# Side-chain swaps in a minibinder against a Nocardioides EVE domain-containing protein

The target is an EVE domain-containing protein from Nocardioides.

Target sequence: MATTIDEGNLGAWLLKCNPAVYDLRAAVDAGVDYVDSWSVRPGYRAEMMAPGQKAVLWVSGDGTRMARGIWGVGWVRGRVRPADAEGAGFWTDQGARRSVRMAIALWIPVLAEPVTVKEIRAAGVTDLEVLRMPQGSNPSWISQAQLAVLEHLLPEWPTEPRGSAK

Starting binder: ESYKDMTPEELKEEFQLVRSGFLENIDEMKGSNKLPRLLELLDEQQSIVDNGMSDIEEMRALWAEYMNLIQG

Co-folded model of the target and the binder:
Amino acid sequence: MATTIDEGNLGAWLLKCNPAVYDLRAAVDAGVDYVDSWSVRPGYRAEMMAPGQKAVLWVSGDGTRMARGIWGVGWVRGRVRPADAEGAGFWTDQGARRSVRMAIALWIPVLAEPVTVKEIRAAGVTDLEVLRMPQGSNPSWISQAQLAVLEHLLPEWPTEPRGSAK
Amino acid sequence: ESYKDMTPEELKEEFQLVRSGFLENIDEMKGSNKLPRLLELLDEQQSIVDNGMSDIEEMRALWAEYMNLIQG
């Protein structure tokens, strides 16, 4: 039975980046210090996303371009809105054809070193939605219980500058 | 880590988790034009698992194709 997300169980949103779709390595090499937006599927999750909620950047795929795992921790900065072609220079041909047309404003600094899937599983977190149901759309999520364990692997959550709703 | 760095045991464990999650939630894939290929890849990988991970390079290739297709 799928768990419905609410304020009582939400630890953090999780935004999946497949490097075969969006070349995060190239973006970082070009001077991107943090992720400022990501595409999300319209629906109740997107409507729940709000400024001040925790968010992580997750690298998915087969691991050949970048290790799979958490590559950033940060915050939601705004409400969902119609997407545009921001960051188009780093999307692959496969990614440029995606039809998901909503976006969420974020502030997620990219980590110097990822927290890998291997490290996450070794810490006892084996049931993340992103691991169990990789077919799911953005956003995925991390429960409060899961996040409590993961925070032992993560740096302190960065202080978000005072932001305005977007 | 890259699929090329996974041991046979690690890859088998990951495949079984992913297969279980897919089959549990197969209704979400109903009507997808990807579904026939995804099922084929799951079956091919399960056959390799059933044969004791006898062809690890084929398993790695199938797993990588599956993960890129499902997460693309």

All structures and binding effects here are computed rather than measured, and the predictions may be mistaken.

## Trial 1: E14Q

What happens when E14, in the binder's first helix, loses its charge?

Result: E14Q is predicted to bind worse. The glutamate forms a salt bridge with target R68, whereas the glutamine variant cannot be placed reliably on the target. The charge pair probably helps anchor the helix. The starting design remains the template, the best so far.

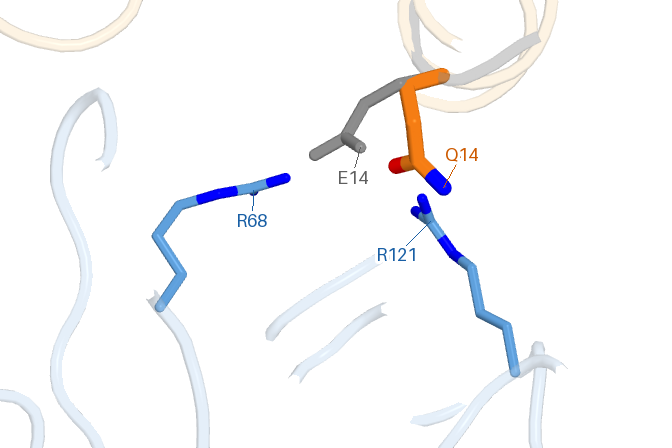
E14Q, laid onto the earlier pose near target R68 and R121, with the old side chain gray, the new one orange and target residues blue. Throughout, dashed lines are the polar contacts of just the one model drawn; the text follows the consensus of the predictions, so the two can differ.

## Trial 2: G72I

How does the binder fare with isoleucine replacing its terminal glycine?

Result: G72I is a predicted gain and enters the template. The glycine's backbone hydrogen bond to target R98 gives way to packing against target K16, while binder Q71 loses its contacts with target N18, G61 and P134. The added nonpolar surface may outweigh these losses.

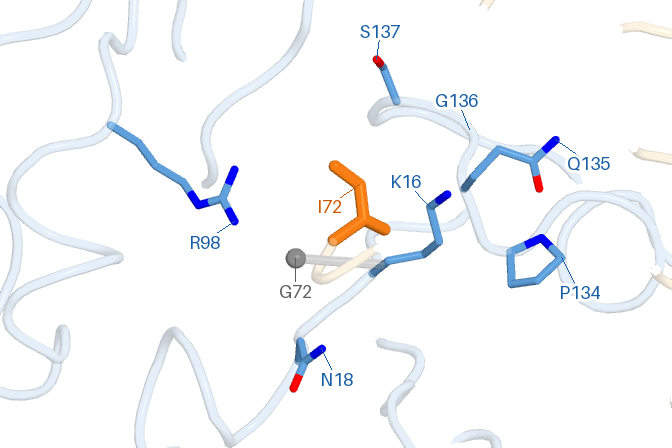
G72I with target K16, N18, R98 and P134 to S137.

## Trial 3: L38H

What does histidine do in place of leucine in the second helix?

Result: L38H is far superior by the score and is kept. Leucine has no lasting target contact, but histidine rests against target Q135. Binder Y66 also gains packing and a hydrogen bond there, and binder M29 meets target M133, although two tail contacts disappear. A polar ring plausibly suits the glutamine's amide and helps seat the neighboring residues.

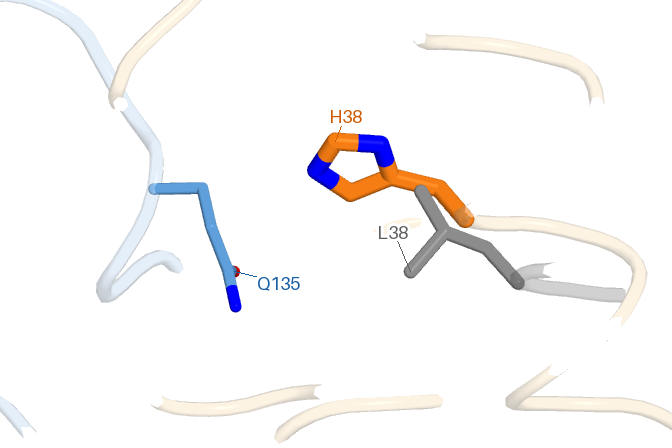
L38H beside target Q135.

## Trial 4: I70V

Does removing one carbon from I70, in the binder's tail, matter?

Result: the swap is a predicted loss and is dropped. Both side chains only graze target V21, with valine also brushing target D93. Contacts appear elsewhere, but binder E14 loses its salt bridge to target R68, which may be the greater cost.

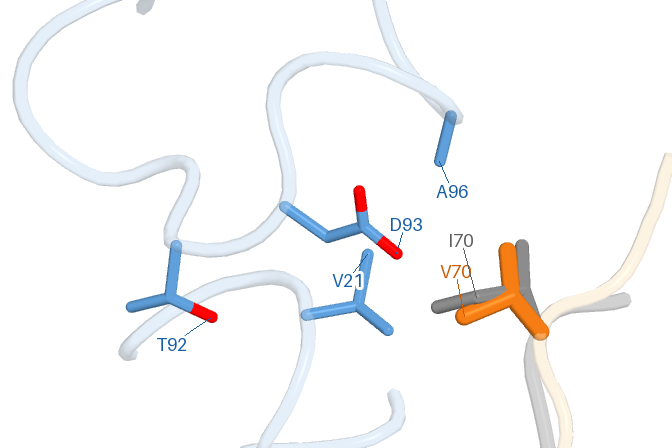
I70V with target V21, T92, D93 and A96.

## Trial 5: L69Q

What follows from making the neighboring tail residue polar?

Result: L69Q is inferior by the score, so the template stands. Leucine lightly touches target Q135, and glutamine keeps no stable contact. So small a change does little to explain the outcome.

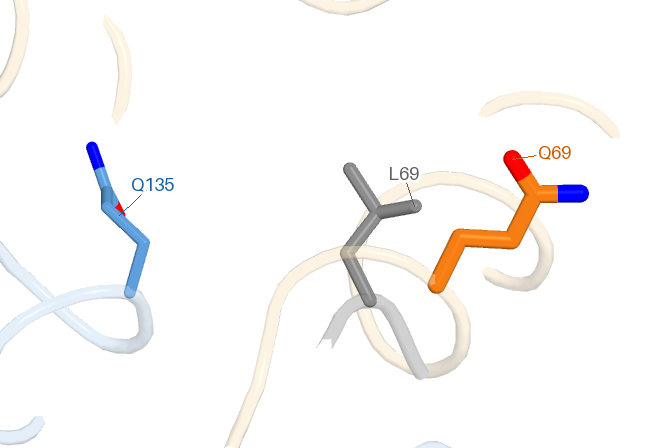
L69Q near target Q135.

## Trial 6: L69V

And what about a smaller nonpolar residue at the same position?

Result: L69V is predicted to bind far worse and is discarded. The touch on target Q135 again vanishes. Binder S2 and Y3 leave target T64, Y3 picks up target R68, and binder M29 leaves target M133. Together, the two swaps suggest that leucine's shape helps position the binder.

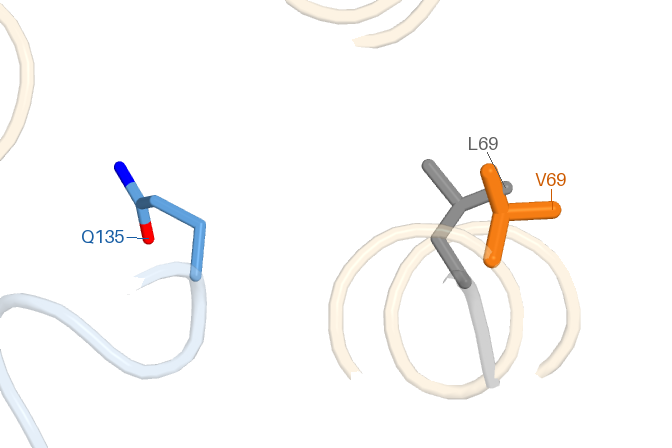
L69V near target Q135.

## Trial 7: N68Q

How does lengthening N68, at the end of the third helix, affect the design?

Result: a large predicted loss leaves the template unchanged. Asparagine hydrogen-bonds to target N18 and D62, while glutamine yields no trustworthy binding pose. The amide is the same, so the extra carbon probably carries it past its partners.

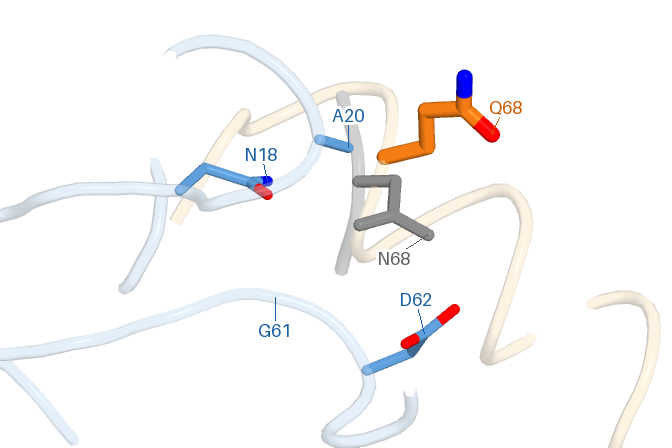
N68Q, laid onto the earlier pose near target N18, A20, G61 and D62.

## Trial 8: Y3V

What happens when valine replaces tyrosine in the opening loop?

Result: Y3V is predicted to bind better and joins the template. The backbone hydrogen bond to target D62 survives, while the ring's packing on target D62 and T64 goes. Binder Q71 gains contact with target Q135 as binder Y66 loses its hydrogen bond there. The ring seems dispensable, but the contacts do not explain the gain.

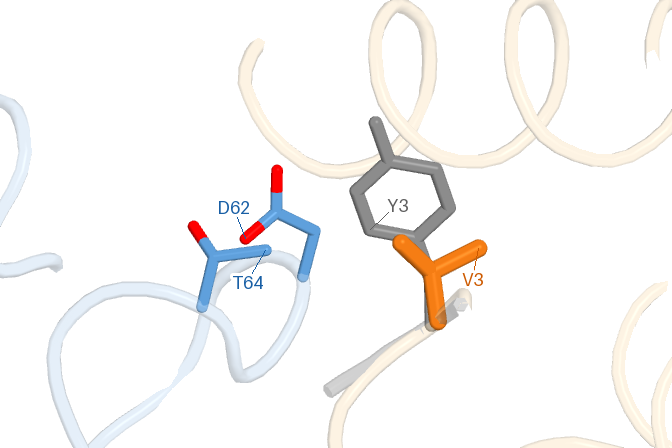
Y3V with target D62 and T64.

## Trial 9: E24S

What is the effect of trading this first-helix glutamate for serine?

Result: E24S is about level by the score and is not adopted. A salt bridge to target R132 and a backbone hydrogen bond to target M1 both disappear. New contacts elsewhere, including binder E14 against target R121, may compensate.

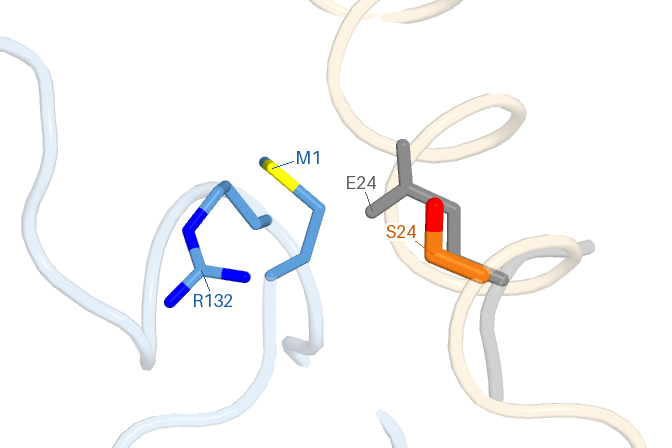
E24S with target M1 and R132.

## Trial 10: S2N

Does asparagine behave differently from serine at the binder's second position?

Result: predicted binding is essentially unchanged, and serine stays. It skims target D62, G63 and T64, whereas asparagine packs against the last two. Closer contact with this loop apparently adds little.

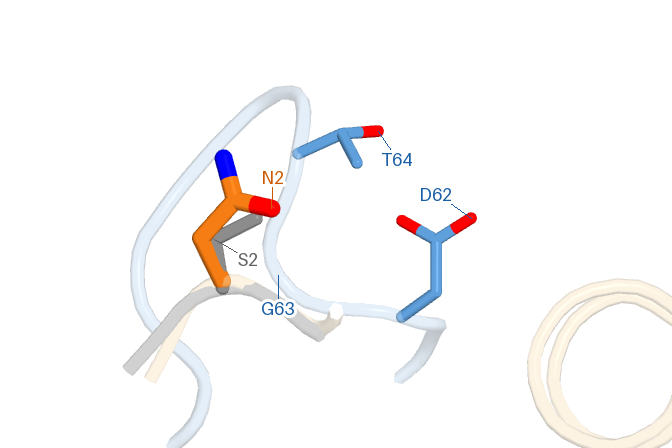
S2N with target D62, G63 and T64.

## Trial 11: V18T

What comes of putting a hydroxyl at V18 in the first helix?

Result: there is no clear predicted gain or loss, so the template keeps valine. Both residues pack against target P134. Threonine has nearly the same branched shape, which may matter more here than polarity.

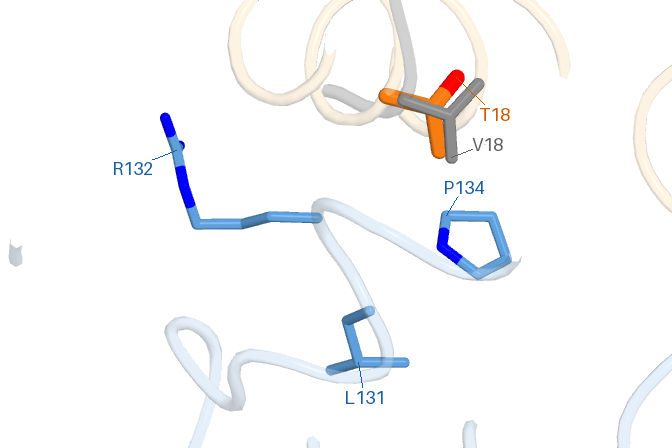
V18T with target L131, R132 and P134.

## Trial 12: G21D

How does the first helix respond to aspartate in place of G21?

Result: G21D is far inferior by the score and is set aside. Glycine just brushes target R132 and M133, and with aspartate the binder has no dependable pose. Despite the nearby positive charge, there may be no room for this side chain.

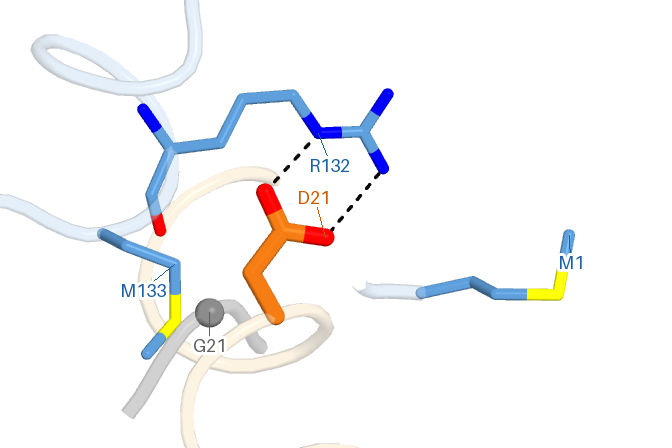
G21D near target M1, R132 and M133.

## Trial 13: Q71D

What does aspartate do in place of glutamine in the tail?

Result: Q71D brings a predicted gain and is carried forward. Glutamine lies against target Q135, while aspartate has no persistent partner. Binder F22 now reaches Q135, and binder E13 loses a salt bridge to target R121. Any benefit seems indirect, and its cause is unclear.

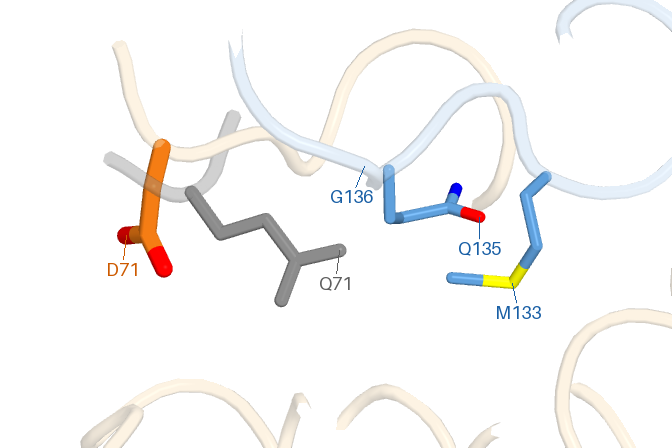
Q71D with target M133, Q135 and G136.

## Trial 14: L17I

Does moving the side-chain branch at L17, in the first helix, make a difference?

Result: L17I is predicted to bind about as well, and leucine is retained. Leucine packs on target L131 and R132, isoleucine on R132 alone. This patch appears to accept either nonpolar shape.

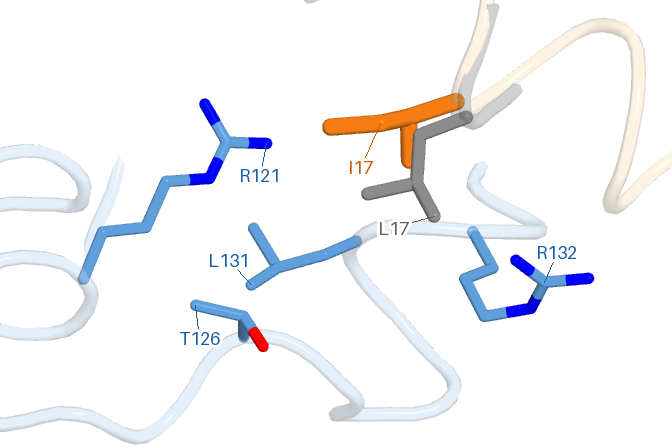
L17I with target R121, T126, L131 and R132.

## Trial 15: E28G

What happens when glycine replaces E28, farther along that helix?

Result: E28G is predicted to bind worse and is not kept. Neither residue holds a target contact. The tail gains interactions with target K16 and Q135, while binder V3, F22 and I70 each lose packing. Glycine may loosen the helix and so disturb distant contacts.

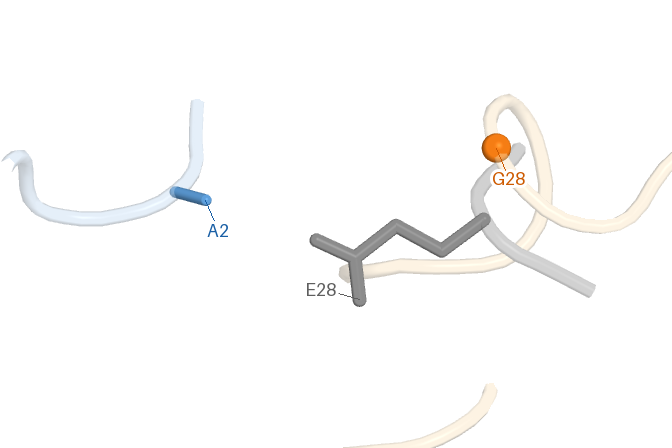
E28G near target A2.

## Trial 16: V18M

How does the longer methionine fare at binder position 18?

Result: the predicted loss is large, and the template stands. Methionine still meets target P134, but binder E14 loses its salt bridge to target R68, binder L17 leaves target L131, and binder F22 leaves target Q135. Since threonine is tolerated, the extra length probably displaces the helix.

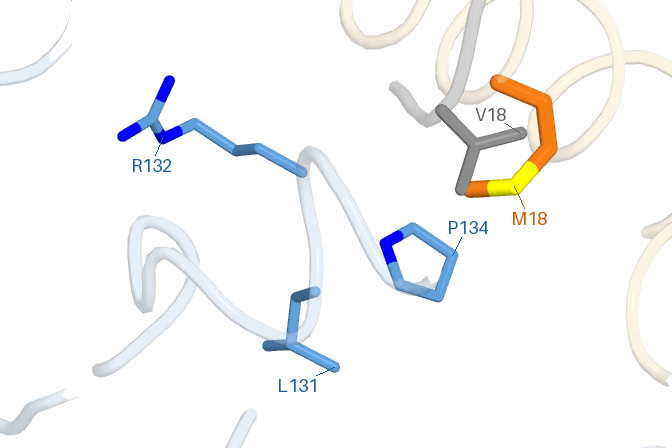
V18M with target L131, R132 and P134.

## Trial 17: G21N

What about uncharged asparagine at binder position 21?

Result: G21N is predicted to bind far worse, so glycine stays. Asparagine presses against target R132 and M133, which glycine only grazes. Meanwhile binder L17 loses target L131, and binder E24 loses its salt bridge to R132. With aspartate also disfavored, crowding is a likelier explanation than charge.

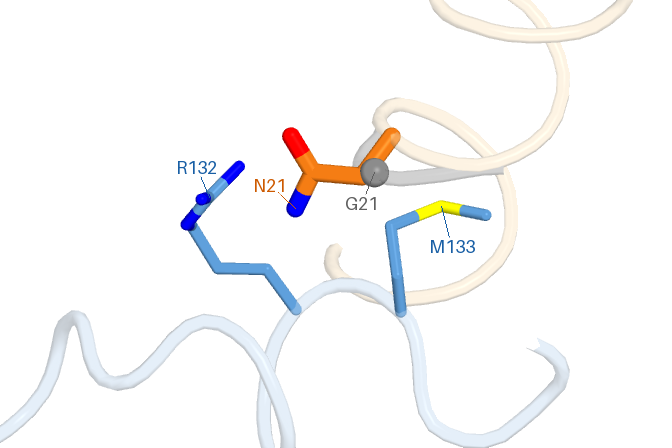
G21N with target R132 and M133.

## The resulting design

The best design carries G72I, L38H, Y3V and Q71D. It is far superior to the starting binder by the score, and its interface is modelled with confidence.

Final binder: ESVKDMTPEELKEEFQLVRSGFLENIDEMKGSNKLPRHLELLDEQQSIVDNGMSDIEEMRALWAEYMNLIDI

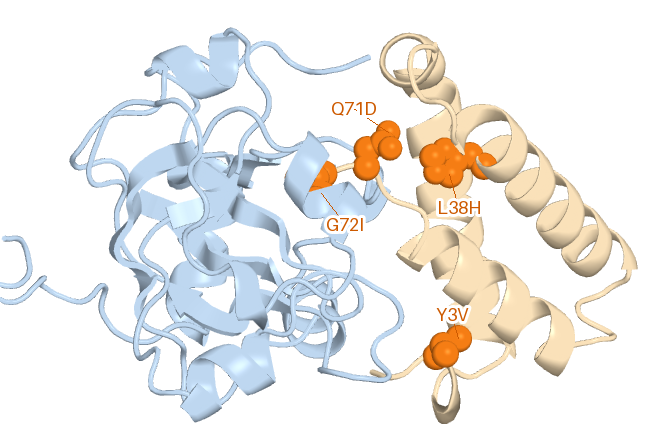
The final complex, with the target pale blue, the binder pale orange and the side chains that differ from the start as orange spheres.

## What this target wants from a binder

The predictions favor close packing along target L131 to Q135. Binder position 17 takes leucine or isoleucine, position 18 a compact branched residue against target P134, and position 21 glycine. Binder F22, N25 and M29 cover target M133, while H38 and Y66 present rings to target Q135. Histidine at 38 gives the largest single predicted gain.

Two polar anchors also appear important: the negative charge of binder E14, paired with target R68 and R121, and the short amide of binder N68, bonded to target N18 and D62. Binder W63 and M67 pack nearby. At position 3, valine suffices alongside a backbone hydrogen bond to target D62.

In the binder's tail, the predictions prefer leucine at 69, aspartate at 71, and isoleucine at 70 and 72, the last finally resting on target V21, W91 and A96. They disfavor neutralizing E14, lengthening V18 or N68, adding bulk at G21, shortening L69 or I70, and placing glycine at 28.